The surface this binder covers is an exposed strand edge, a neighboring strand, and a loop that mixes charged and hydrophobic side chains. It belongs to a bacterial Nbr1 FW domain-containing protein, and the binder is a 63-residue miniprotein. Every structure and outcome here is computed, and none has been checked by experiment.

The target sequence is MKTIKAIALGLIVASTVASTPATTALAASKSLDAEFRRSDIRMPTTMKAGQKYDVVIKVKNSGDIRWQGRQFRMKGKIRRSPSGAPAQREELTPDVDLVSVVNTGEVWDCHFSVHAPTWTGHYELQYSMAEGNNEFGDKVDVDVDVVGK

The starting binder is LSDNYEFEYKIENAKFADGEEKPTAHVLIRVGDDIYNFFYDVDSFKDEEDLIEKAVKQLELLL

Backbone model:
């Protein structure tokens, strides 16, 4: 009087789905990589023309290659200047050479001085890590307004 | 340099690139023709003497 008879028709073993392609990507080569967080950018959004500003940008070595030697550096550039500004100004974005060792997973506190240009207006800056001239990892954009006084 | 540092500071709500706006000691130090600006969280120093000492120490590392 009990009619529980489960006919196990050739149940498709979903084990074919368990073999994910992700397992084939585990042996990645060593890489340079860098991570910026917005909370790690201690730069004022307003600067007085011609003045100098002590700033800190923190960057994490998120790759699997240690950073050692002055070929590693923070590079900055001006992506946009106010209309009529002299175009080749690098005073906002000096190169900062690494003078220590940053192991994988460690953070470099990149401390430097920014010289605000005398031409007032809105500037768009970009920072990244580089080995020599080869930029790697994240890029971070920073907006600064240079005002008169 | 036999520098005569001129100090000025104020407490202000400073805005930084991280989008945070908070009470900050904004220090200005004049050295010759240059003005150097430093920013300290108000809870990072004990008193005015400590603030000035921190700023001067940082400035001397930059010079």

At the outset, the binder's third strand pairs with the target's edge, Ile35 and Asn37 making backbone hydrogen bonds to the target's Lys52 and Asp54. The binder's Lys15 and Ala17 similarly hold the target's loop at Thr45 and Met43, while its helix reaches the target's His111. Each round tests a binder mutation against the incumbent, the best design so far.

What happens if we change glutamine 58 to lysine? Predicted binding is essentially unchanged, and the starting design stays. This helix position keeps its hydrogen bond to the target's His111, and lysine adds packing and a salt bridge with the target's Asp54. An exposed charge pair may barely repay the cost of displacing water.

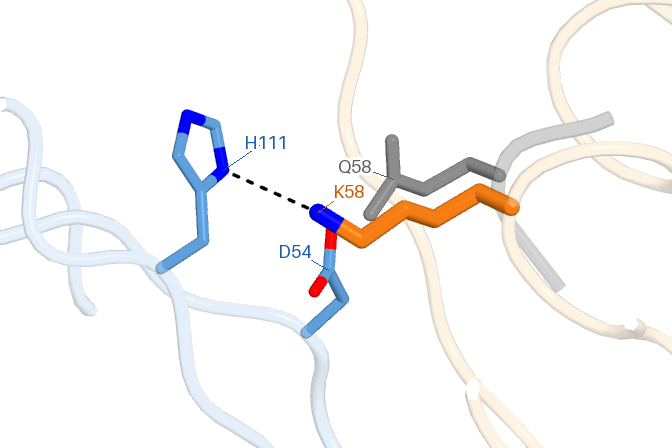
Glutamine 58 to lysine beside Asp54 and His111, with the old side chain gray, the new one orange and target residues blue, as in every close-up. These views use one predicted model apiece and draw its polar contacts as dashes; some don't hold up in repeat predictions, and the text doesn't count them.

How about asparagine 37 to glutamate, in the third strand? The calculation strongly disfavors it. Besides pairing backbones, asparagine hydrogen-bonds to the target's Gln51 and the backbone of Lys52, and rests against Tyr53. With glutamate, no reliable binding arrangement emerges. Its longer, charged side chain cannot donate hydrogen bonds as the amide does, a likely reason.

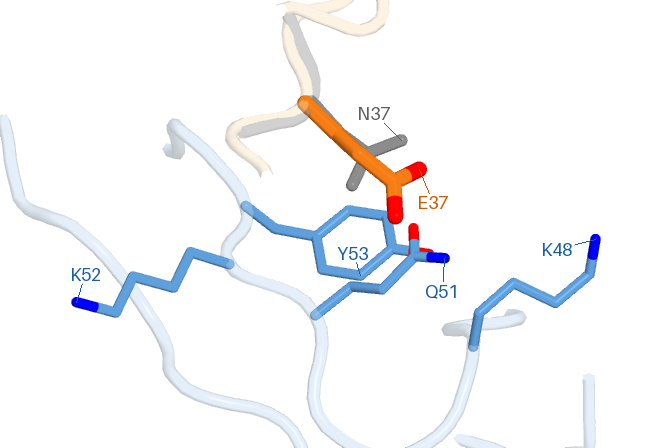
Asparagine 37 to glutamate, overlaid on the earlier pose near the target's Gln51, Lys52 and Tyr53.

What does alanine 14 to valine do in the first strand? Predicted binding is stronger, and this becomes the incumbent. Alanine had no consistent target contact, whereas valine grazes the target's Pro44 and the binder's Phe16 stops packing there. So small an exchange explains little, though valine's preference for strands may help steady this segment.

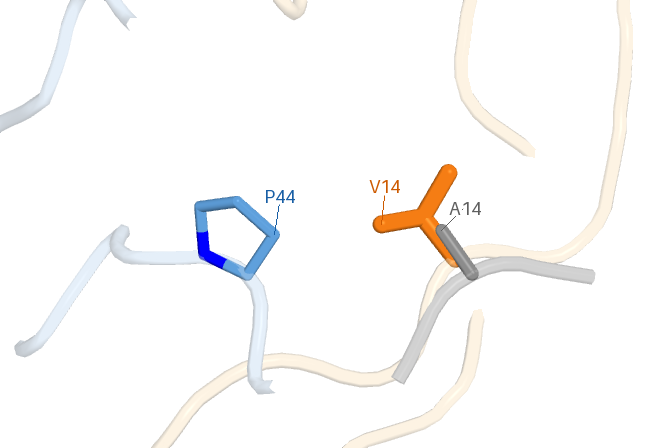
Alanine 14 to valine beside the target's Pro44.

And alanine 17 to lysine, in the adjoining loop? This is predicted to be very damaging. Lysine still lies against the target's Ile41 and finds a hydrogen bond to the backbone of Asp141, but the backbone bond to Met43 disappears and the binder shifts. There may be too little room for a long side chain.

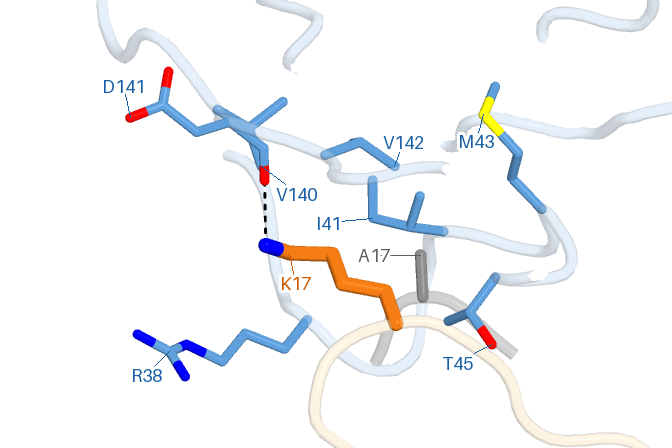
Alanine 17 to lysine among the target's Ile41, Met43 and Asp141.

Where does phenylalanine 39 to glutamine take us? Predicted binding is far weaker. The third-strand phenylalanine lies against the target's Pro44 and Tyr53, and its backbone hydrogen-bonds to Arg42, so it links the target's loop and strand edge. The glutamine variant cannot be placed with confidence, probably because a flexible polar group poorly replaces that hydrophobic ring.

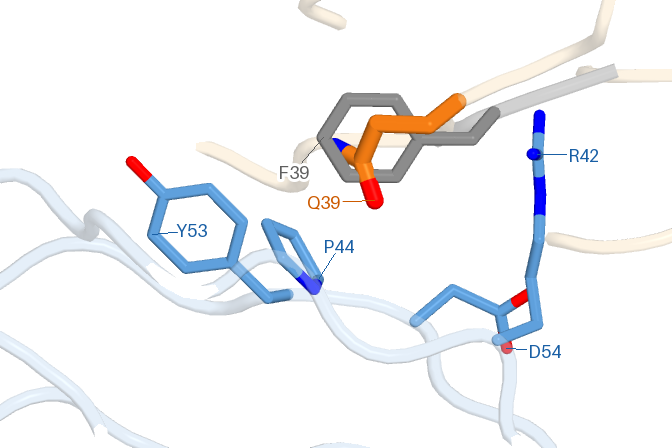
Phenylalanine 39 to glutamine near the target's Arg42, Pro44 and Tyr53.

What should we expect from phenylalanine 16 to tryptophan? It is predicted to be tolerated, without displacing the incumbent. Phenylalanine in this first-strand position lies along the target's Arg42 and Met43, and tryptophan does the same while also reaching Pro44. The larger ring fits, but its extra reach brings no clear benefit.

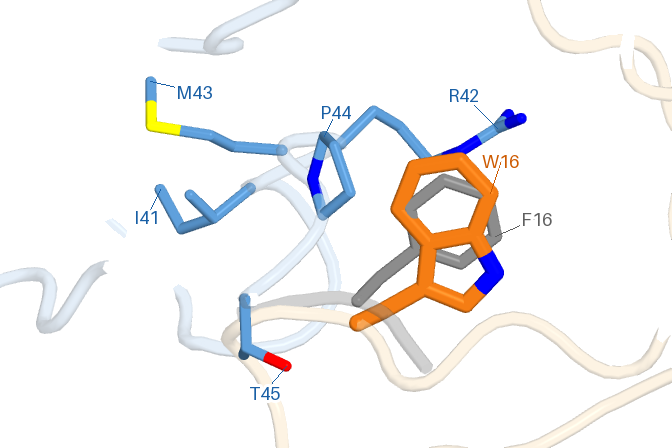
Phenylalanine 16 to tryptophan beside the target's Arg42, Met43 and Pro44.

What, then, of phenylalanine 16 to alanine? The calculation disfavors it. Firm packing gives way to glancing contact with the target's Ile41, Met43 and Thr45. The binder's Val14 settles against Pro44, but its Ala17 loses the backbone bond to Met43. The ring seems to help seat this stretch against the target's loop.

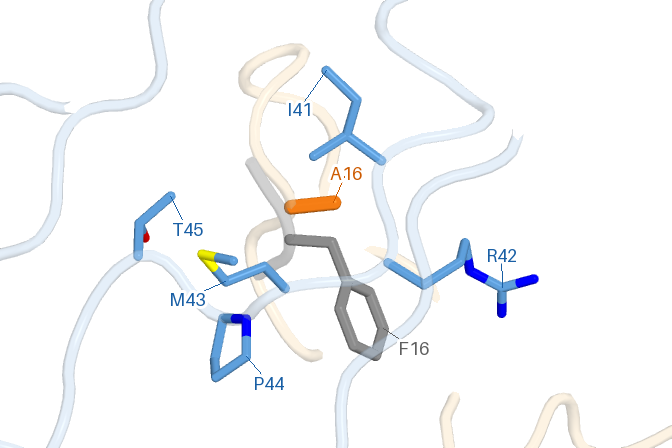
Phenylalanine 16 to alanine near the target's Ile41, Met43 and Thr45.

How does phenylalanine 39 to tryptophan fare? It is heavily disfavored by the calculation. Where phenylalanine sat against the target's Pro44 and Tyr53, tryptophan yields no dependable model of the complex. Taken with glutamine, this suggests that the site needs both hydrophobic character and a particular size.

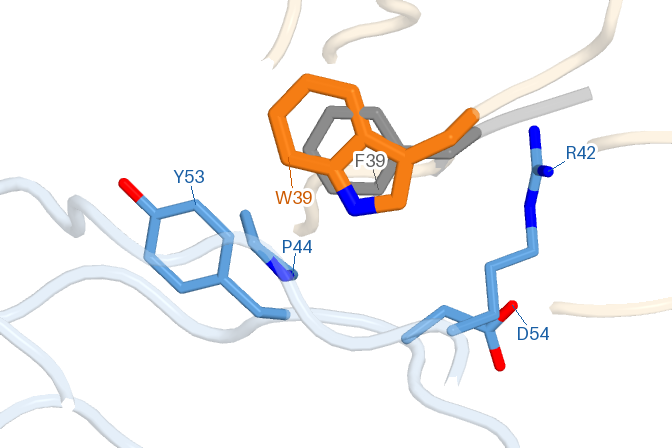
Phenylalanine 39 to tryptophan near the target's Pro44 and Tyr53.

Does leucine 62 to isoleucine make a difference? Predicted binding stays about level, so leucine remains. Near the end of the helix, either residue rests against the target's Ser113. They have the same size and similar hydrophobicity, and this contact appears indifferent to where the side chain branches.

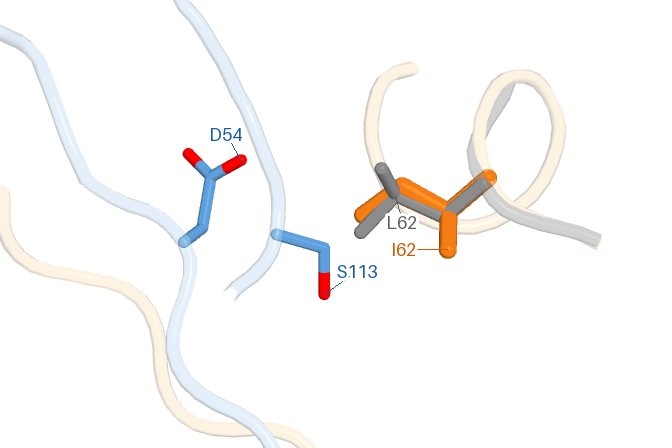
Leucine 62 to isoleucine beside the target's Asp54 and Ser113.

What comes of alanine 17 to phenylalanine? Predicted binding is much weaker. The ring retains the target's Ile41 and adds Arg38, Val140, Asp141 and Val142, and the backbone bond to Met43 survives. Yet the binder moves, and its Asp18 leaves the target's Ser39. Lysine also shifted the pose, so bulk is the likely shared problem, and additional contacts do not make up for it.

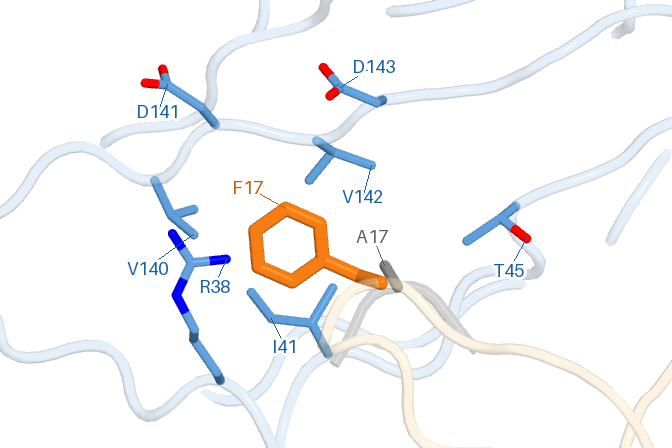
Alanine 17 to phenylalanine among the target's Arg38, Ile41, Val140, Asp141 and Val142.

What if we change isoleucine 35 to valine? The calculation is indifferent, and the incumbent stands. This third-strand residue still touches the target's Gln51 and pairs with the backbone of Lys52. The carbon that valine lacks apparently contributes little.

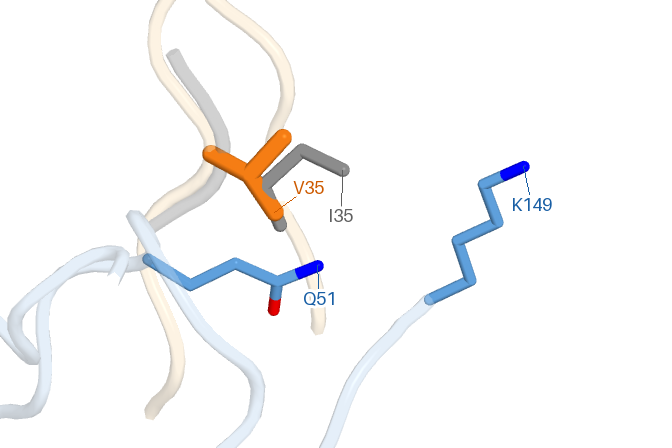
Isoleucine 35 to valine near the target's Gln51 and Lys149.

And isoleucine 35 to methionine? This too is predicted to be tolerated, with no gain to carry forward. The longer, unbranched chain preserves the same contacts with the target's Gln51 and Lys52. Backbone pairing, which all three residues can supply, probably matters more here than side-chain shape.

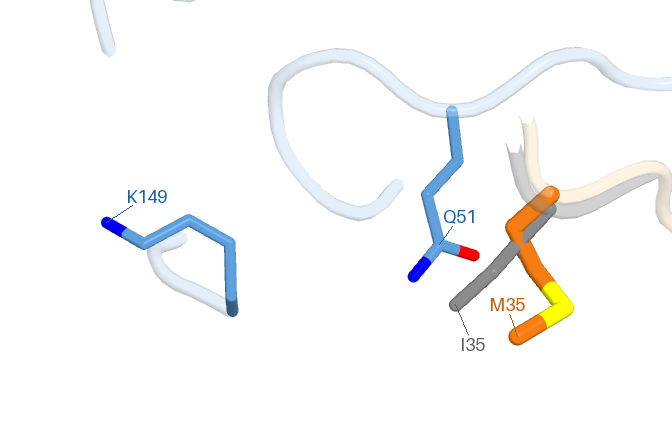
Isoleucine 35 to methionine near the target's Gln51 and Lys149.

What is the effect of isoleucine 52 to arginine, in the binder's helix? The calculation favors it, and it joins Val14 in the incumbent. Neither residue makes steady contact with the target. Elsewhere, the binder's Tyr36 loses a hydrogen bond to the target's Lys52, and its Gln58 stops packing against Asp54, both contacts present in the previous incumbent. These changes do not explain the improvement.

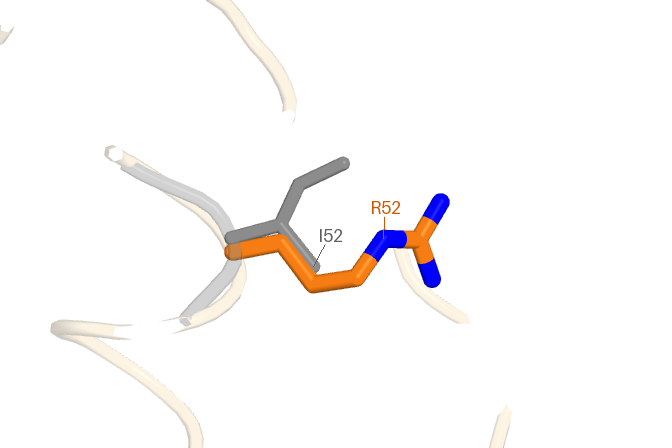
Isoleucine 52 to arginine, with no target residue close enough to draw.

How does the calculation treat phenylalanine 16 to valine? It predicts severe damage. The ring lay along the target's Arg42 and Met43, and with valine there is no trustworthy pose. Both aromatics serve here and both smaller residues fall short, suggesting a need for a broad, flat side chain. The contacts do not reveal why valine costs more than alanine did.

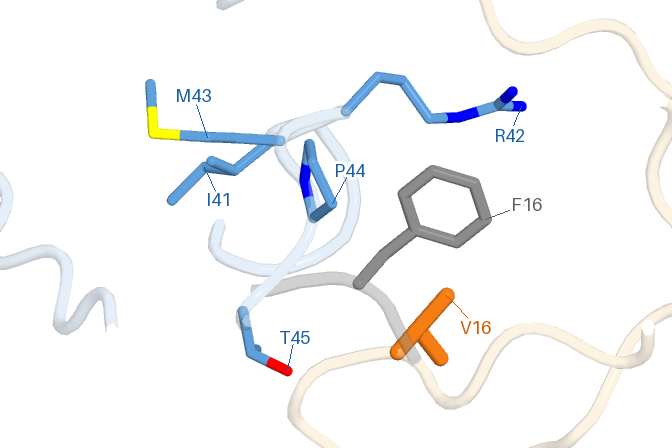
Phenylalanine 16 to valine, overlaid on the earlier pose near the target's Arg42, Met43 and Pro44.

What follows from aspartate 34 to alanine? Predicted binding hardly moves, and aspartate is retained. At the start of the third strand it forms a salt bridge with the target's Lys52, while alanine has no lasting contact. As at position 58, a charge pair seems to count for little.

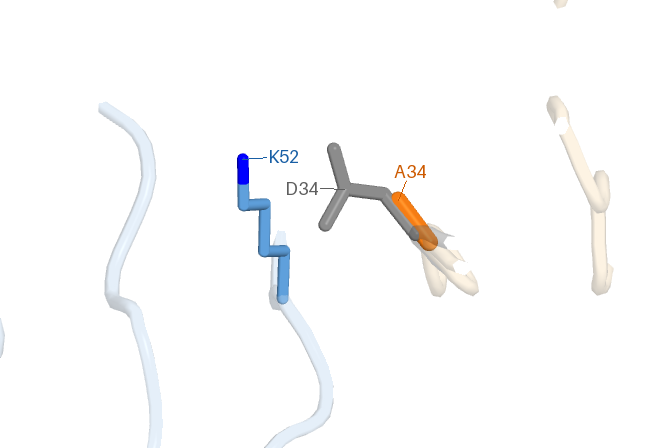
Aspartate 34 to alanine beside the target's Lys52.

What about threonine 24 to glutamine, in the second strand? It is predicted to be advantageous and enters the incumbent. Threonine made no steady target contact, but the longer glutamine hydrogen-bonds to the target's Arg42. The binder's Asp18 also gains packing against the target's Asp40 and Ile41, with a hydrogen bond to the Ile41 backbone. Together these plausibly secure the loop more closely.

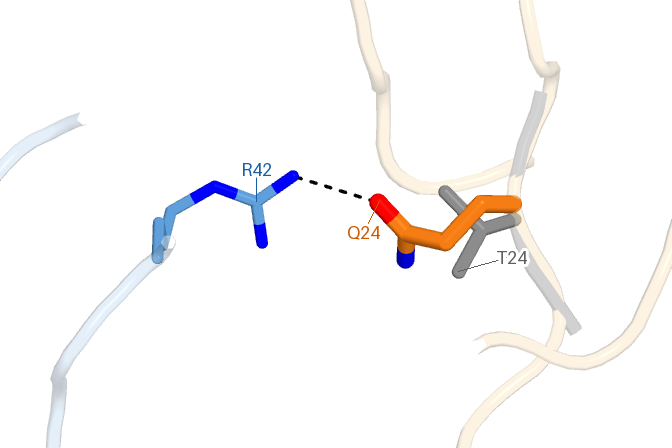
Threonine 24 to glutamine beside the target's Arg42.

The best design therefore combines alanine 14 to valine, isoleucine 52 to arginine and threonine 24 to glutamine. Its predicted binding is far stronger than that of the start, and its interface is modelled with confidence.

Its sequence is LSDNYEFEYKIENVKFADGEEKPQAHVLIRVGDDIYNFFYDVDSFKDEEDLREKAVKQLELLL

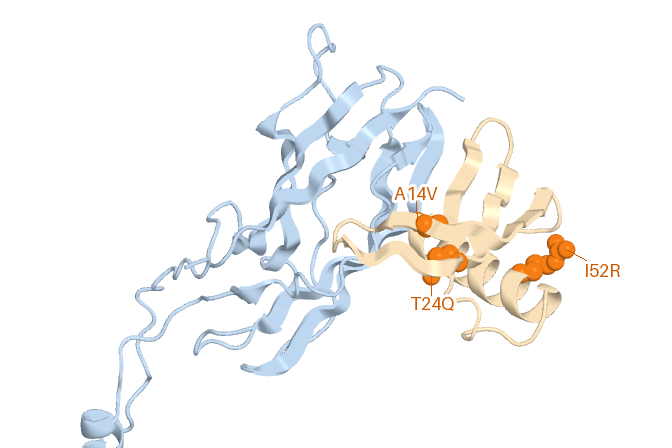
The final complex, with the target pale blue, the binder pale orange and the side chains that differ from the start as orange spheres.

So what does this target want? The predictions favor backbone pairing along both its Lys52 to Asp54 edge and its Met43 to Thr45 loop. On the binder, they favor asparagine's short neutral amide at 37, phenylalanine at 39 against the target's Pro44 and Tyr53, an aromatic ring at 16 and a small alanine at 17. Valine at 14, glutamine at 24 reaching the target's Arg42, and arginine at 52 each help in the calculation, the last for no evident reason.

Binder positions 35 and 62 accept the similar hydrophobic residues tried, and salt bridges from 34 or 58 make little predicted difference. The changes to avoid, on these predictions, are bulk at 17, a small side chain at 16, glutamate at 37, and either a polar or a larger replacement at 39.